# Shaping a nanobody against RsfS

RsfS is a bacterial ribosomal silencing factor, and this version comes from Gammaproteobacteria. The site spans a patch of β-strands, a neighboring loop and a helical stretch.

The target sequence: MMINEVKDKLMEALDEVKAINPVAFDVEGLVSYADWVVIASATSNPHLKAMVRKSEEAMLKAGIKPIGIEGNNGSSEWILIDFGDIVLHLFTEEKRDFYNLEKLFVRAD

The starting nanobody: QVQLAETGGGLVQPGGARTLSCAASESISIFLLMGWYRQAPGKPRELVAEILGSFLTSYGDSLKGRFTISRDNAANTVNLQMNNLAPEDTALYYCNAYQGRRGDYVDYWGQGTQVTVSS

All structures and binding changes here reflect a prediction model's view of each interface, not measurements. Numbering is sequential along each chain and follows no antibody scheme. Mutations are always in the nanobody, whose binding loops are CDR1, CDR2 and CDR3. Each mutant is built from and compared with the incumbent, the best design so far.

## CDR2 and the target's strands

What happens with Glu50Ile and Ser54Lys? Predicted binding is far weaker. Binder Glu50 only brushes target Val31, but Ser54 hydrogen-bonds to target Glu70 through both backbone and side chain. Lysine could complement that acid, yet may be too long for serine's place. The mutant has no reliable modelled pose to check this against.

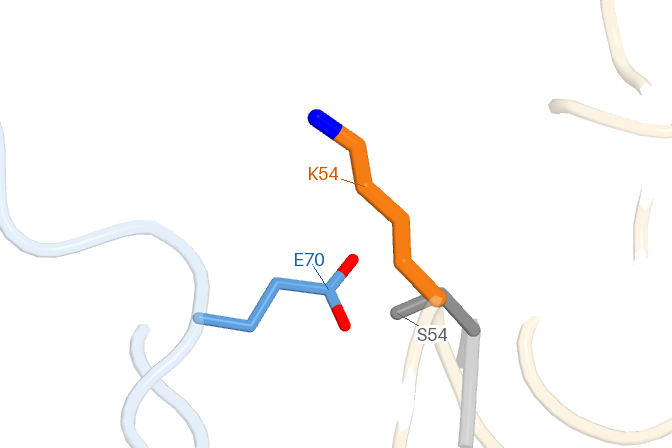
Ser54Lys beside target Glu70, with the old side chain gray, the new one orange and target residues blue. Each close-up shows one of several predicted models, with close polar atoms joined by dashes; only those that persist from model to model count as bonds in the text.

How do Phe55Arg, Thr57Lys, Ser58Asn and Tyr98Leu fare? They are predicted to be strongly deleterious. Binder Phe55 lies against target Gly68, Ile69, Glu70, Leu80 and Asp82. Arginine forms a salt bridge with that aspartate but gives up Gly68, Ile69 and Leu80. Binder positions 98, 101 and 104 also lose hydrogen bonds to target Asn100, and the new charge pair apparently cannot compensate.

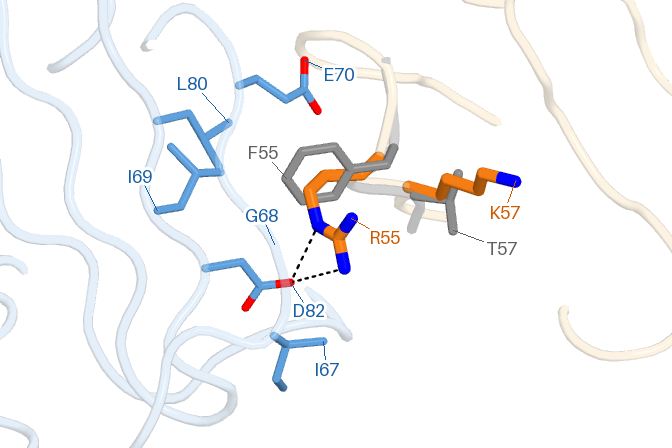
Phe55Arg and Thr57Lys with target Ile67 through Glu70, Leu80 and Asp82.

What about Gly53Arg with Asp104Gln? Predicted binding falls sharply. Binder Gly53 sits at the edge of target Glu70 and Trp78, while binder Asp104 makes a backbone hydrogen bond with target Asn100. The mutant cannot be placed reliably, but arginine may need room that glycine does not.

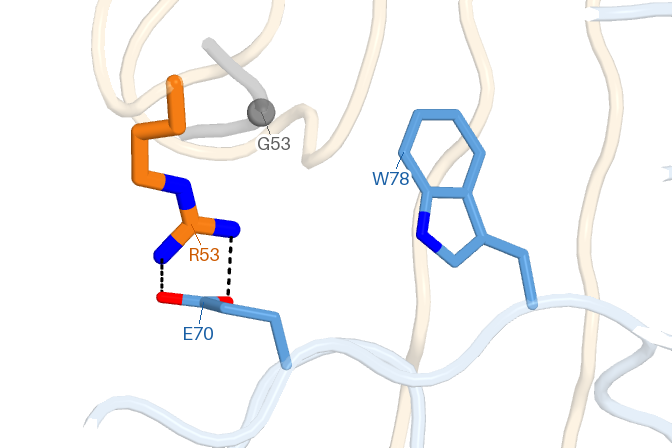
Gly53Arg near target Glu70 and Trp78.

## The Ser32 loop and the hydrophobic patch

What do Thr57Ile and Gly103Glu do? Predicted binding is stronger, and both carry forward in the new incumbent. Binder Thr57 only grazes the target loop, whereas Ile57 makes a backbone hydrogen bond with target Ser32, as binder Tyr59 now does too. Binder Glu103, like the glycine, hardly meets the target. Better backbone alignment may explain the gain, though neither mutation is tested alone.

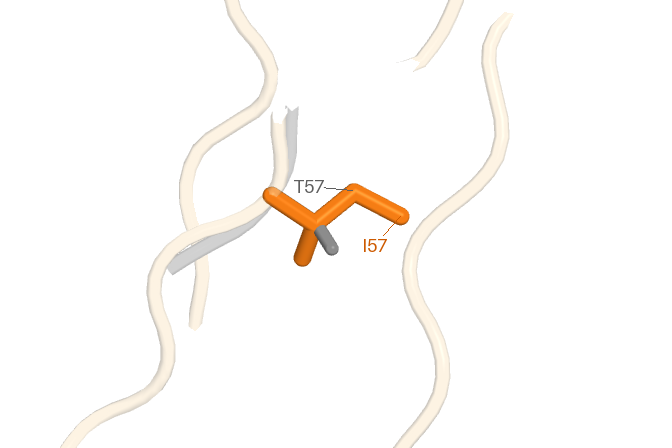
Thr57Ile, with no target residue close enough to be drawn.

Where do Ser58Phe and Arg102Asn lead? To much weaker predicted binding. Binder Ser58 nestles against target Val31 and Tyr33 and hydrogen-bonds to Ser32. Phenylalanine merely rests on that serine, and binder Tyr59 loses its bond there. Binder Asn102 gains a backbone hydrogen bond with target Asn100 but forfeits the arginine's salt bridge to target Asp97.

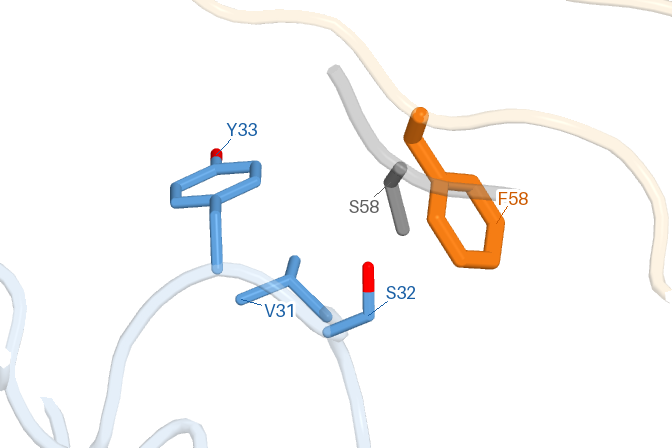
Ser58Phe with target Val31, Ser32 and Tyr33.

How does Leu32Asp with Phe55Trp compare? The pair is predicted to be highly deleterious. In CDR1, Leu32 sits among target Trp78, Phe91, Tyr99 and Leu101, where burying a charge would probably be costly. Tryptophan may also crowd the strands, although the mutant's placement is too uncertain to tell.

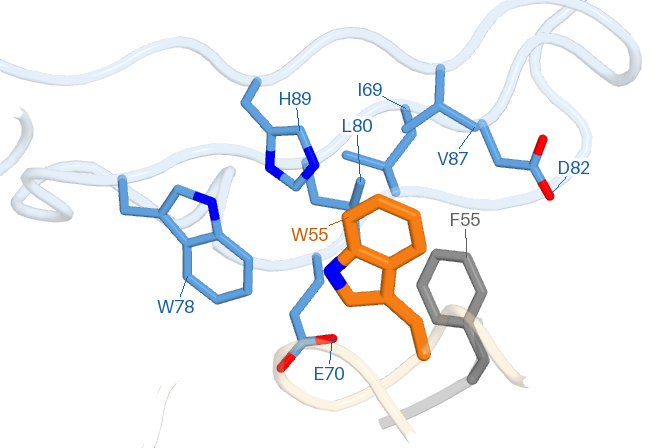
Phe55Trp laid onto the incumbent's pose, with target residues including Glu70, Trp78, Leu80 and Asp82.

What comes of Ile30Leu, Ser54Val, Ile57Leu and Ser58Ile? Binding is predicted to be far weaker. Replacing the serines removes their hydroxyls and their side-chain hydrogen bonds to target Glu70 and Ser32. Binder positions 57 and 59 also lose their backbone bonds with target Ser32, and the salt bridge to target Asp97 disappears. Hydrophobic contact seems a poor substitute here.

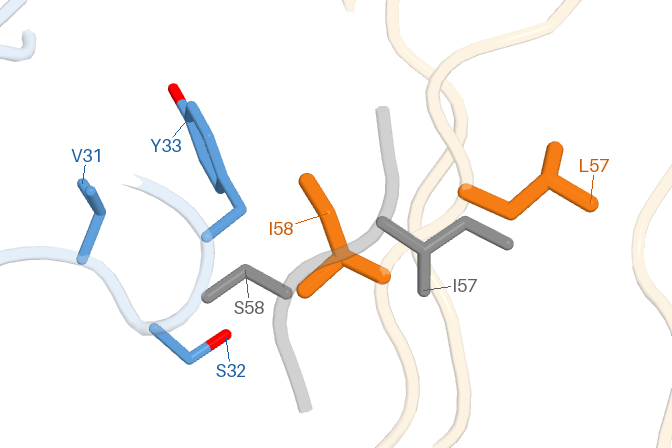
Ser58Ile and Ile57Leu with target Val31, Ser32 and Tyr33.

And Gly53Gln with Phe55Tyr? Predicted binding drops steeply. No dependable pose emerges, so the cause is unclear. Glutamine adds bulk near target Glu70 and Trp78, while tyrosine adds a hydroxyl to a ring already fitted against the target's strands.

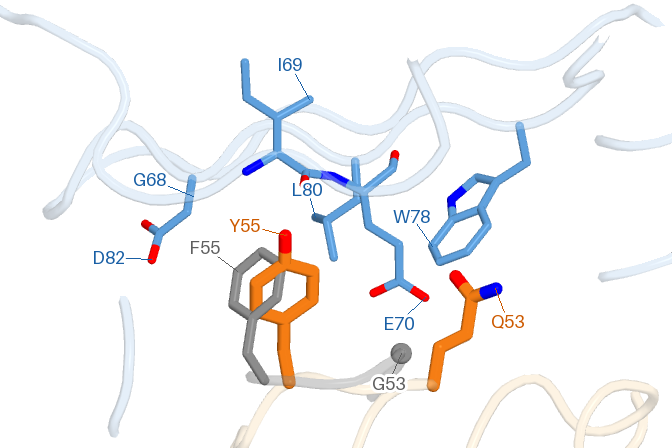
Phe55Tyr and Gly53Gln laid onto the incumbent's pose, with target Gly68 through Glu70, Trp78, Leu80 and Asp82.

## Backbone contacts at Asn100 and Ser32

What is the effect of Arg101Leu and Asp104Leu? Predicted binding is weaker. Both original residues make backbone hydrogen bonds with target Asn100, whereas the leucines only skim the surface. Binder Arg102 picks up such a bond but loses its salt bridge to target Asp97, suggesting that CDR3 settles differently.

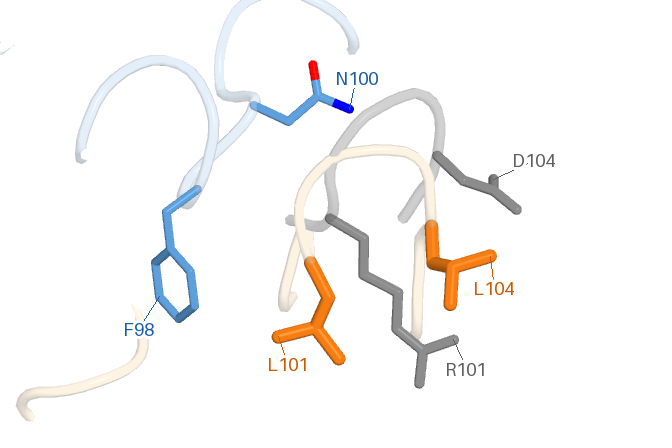
Arg101Leu and Asp104Leu near target Phe98 and Asn100.

How about Tyr59Trp and Asp104His? Together they are predicted to be strongly deleterious. The original residues make backbone hydrogen bonds with target Ser32 and Asn100, respectively. New side chains could disturb these by reshaping the loops, but there is no trustworthy pose to show it.

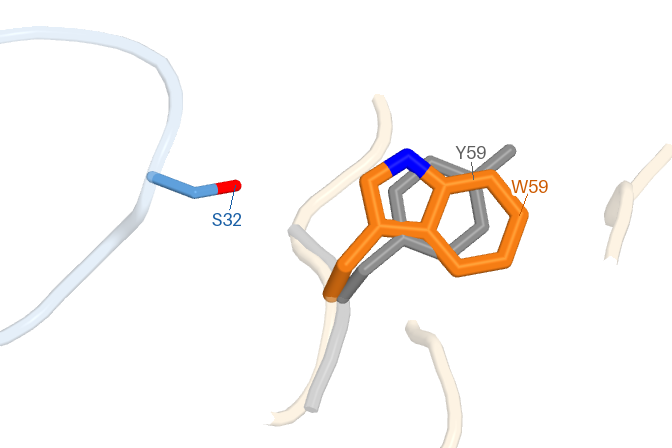
Tyr59Trp laid onto the incumbent's pose beside target Ser32.

What follows from Gly53Lys and Gly100Tyr? Predicted binding is much weaker, and the pose is unresolved. Both glycines make only glancing contact, the first with target Glu70 and Trp78, the second with target Phe98, Tyr99 and Asn100. Glycine can still matter by leaving space or allowing an unusual backbone turn, and either might apply here.

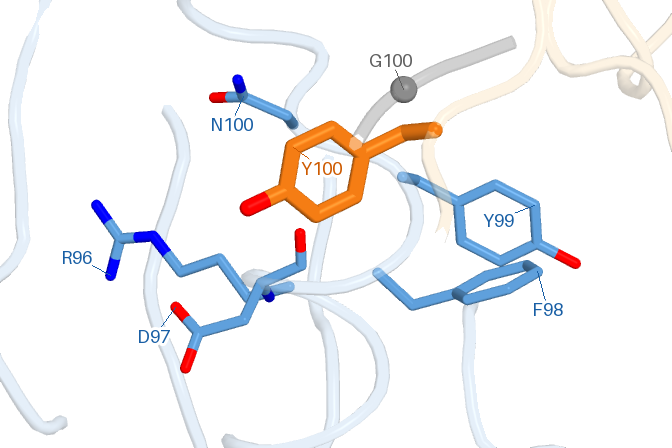
Gly100Tyr laid onto the incumbent's pose, with target Arg96 through Asn100.

How do Ile57Ser, Ser58Gly, Arg101Ser and Tyr105Thr fare? They are predicted to be beneficial, and all four join the incumbent. Binder Ser101 keeps the backbone hydrogen bond with target Asn100, and binder Thr105 still leans on target Lys103. Yet binder positions 57 and 58 lose their bonds to target Ser32, and binder Asp104 loses its bond to target Asn100. The contacts do not explain the gain.

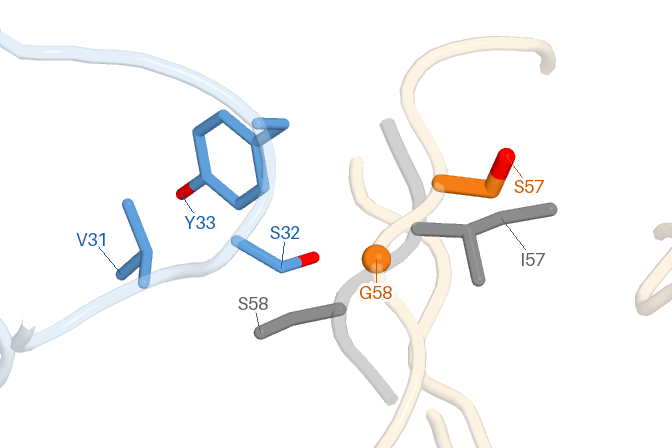
Ser58Gly and Ile57Ser with target Val31, Ser32 and Tyr33.

## Around Trp78 and Tyr33

What happens with Leu32Phe and Ser101Ala? Predicted binding weakens greatly. Phenylalanine fails to hold leucine's place in the target's hydrophobic cluster, and binder Ile30 and Phe31 meet target Trp78 instead. Binder positions 98 and 101 lose their hydrogen bonds to target Asn100. Shape may matter as much as hydrophobicity at binder position 32.

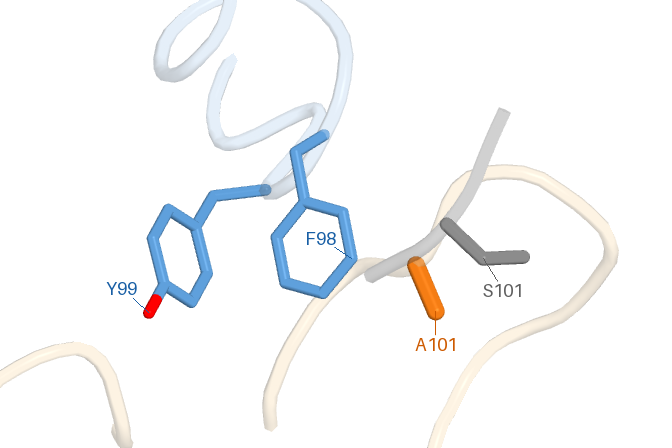
Ser101Ala near target Phe98 and Tyr99.

What do Gly53Ser, Phe55Glu, Arg102Ile and Asp104Glu bring? The set is predicted to be severely deleterious. Its pose is uncertain, but glutamate would put a negative charge near target Glu70 and Asp82, where the binder's ring normally lies. Isoleucine also cannot preserve the salt bridge to target Asp97.

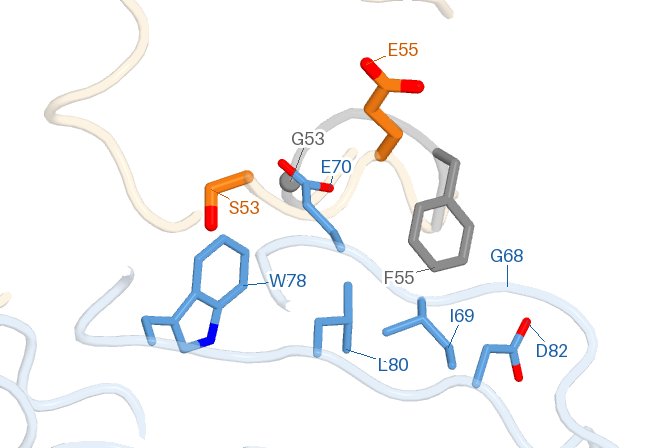
Phe55Glu and Gly53Ser laid onto the incumbent's pose, with target residues including Glu70, Trp78, Leu80 and Asp82.

And Gly53Tyr, Phe55Thr, Tyr59His and Asp104Gly? Predicted binding is far weaker, with no convincing placement. Binder Asp104 has no stable target contact left to lose, so suspicion falls on CDR2. Threonine probably covers less of the strands than phenylalanine, and tyrosine may overfill the glycine's space.

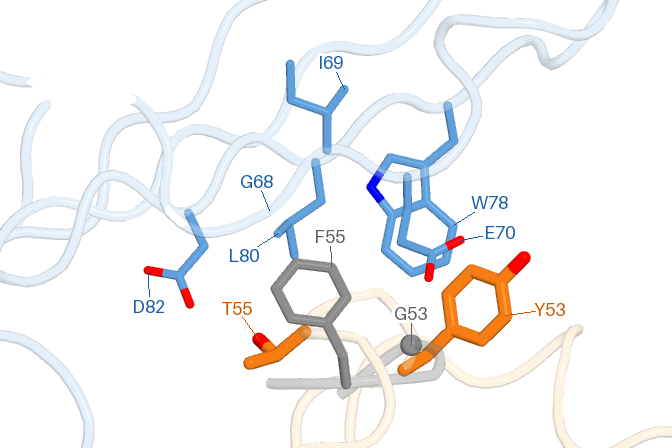
Phe55Thr and Gly53Tyr with target Gly68 through Glu70, Trp78, Leu80 and Asp82.

Where do Leu52Asp and Ser101Ile lead? To a large loss in predicted binding. Binder Leu52 rests against target Trp78 and His89, and binder Ser101 makes a backbone bond with target Asn100. The new contacts cannot be established, but aspartate seems ill suited to replace a hydrophobic side chain against those rings.

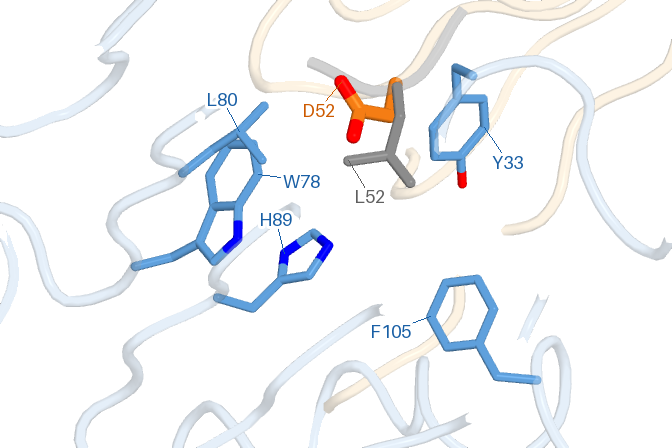
Leu52Asp laid onto the incumbent's pose, with target Tyr33, Trp78, Leu80, His89 and Phe105.

How does Ser57Leu with Gly58Ala compare? It is predicted to be strongly deleterious. Alanine gains packing against target Tyr33, while leucine, like serine, hardly touches that loop. However, binder Tyr59 loses its backbone bond with target Ser32, and binder Thr105 leaves target Lys103. The added bulk may shift how the nanobody sits.

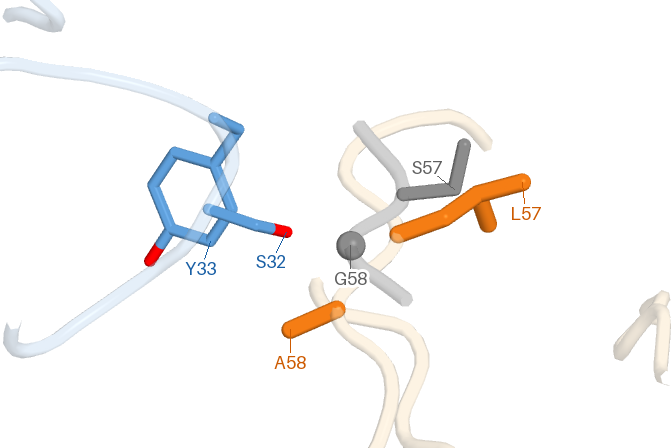
Gly58Ala and Ser57Leu with target Ser32 and Tyr33.

## The whole interface

The best design overall carries Thr57Ser, Ser58Gly, Arg101Ser, Gly103Glu and Tyr105Thr relative to the start. Its predicted binding is stronger than the starting nanobody's, and its interface is modelled with confidence.

Its sequence: QVQLAETGGGLVQPGGARTLSCAASESISIFLLMGWYRQAPGKPRELVAEILGSFLSGYGDSLKGRFTISRDNAANTVNLQMNNLAPEDTALYYCNAYQGSREDTVDYWGQGTQVTVSS

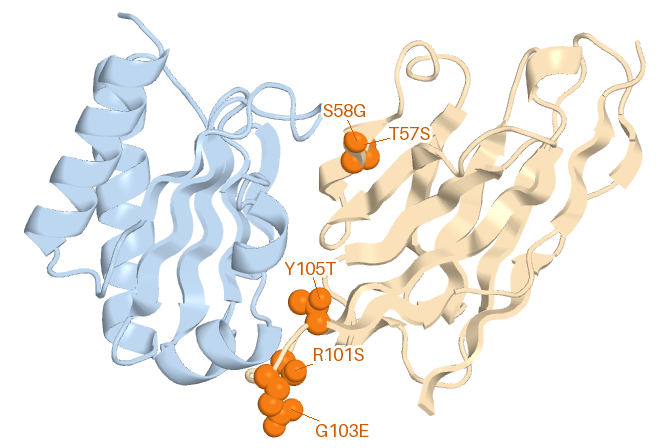
The final complex, with the target pale blue, the binder pale orange and side chains that differ from the start as orange spheres.

Every mutant combines mutations, so preferences at single positions are inferences. The predictions favor a hydrophobic center: binder Leu32 among target Trp78, Phe91, Tyr99 and Leu101, binder Leu52 against target Trp78 and His89, and binder Phe55 across the strands. Binder Leu33 and Leu56 extend this packing but are never varied.

Around that center, they favor well-placed polar contacts. The binder's Ser54 bonds to the target's Glu70, its Tyr59 to the target's Ser32, and its Tyr98 and Ser101 to the target's Asn100. Positively charged binder Arg102 pairs with target Asp97. Small residues appear to suit the binder elsewhere, with glycine at 53 and glycine or serine at 58.

The predictions argue against acids in the hydrophobic center, hydrophobic replacements at binder position 101, and even aromatic substitutes for binder Leu32 or Phe55. They also disfavor extra bulk against the target's Ser32 loop: every mutant seen to lose binder Tyr59's backbone bond there has much weaker predicted binding.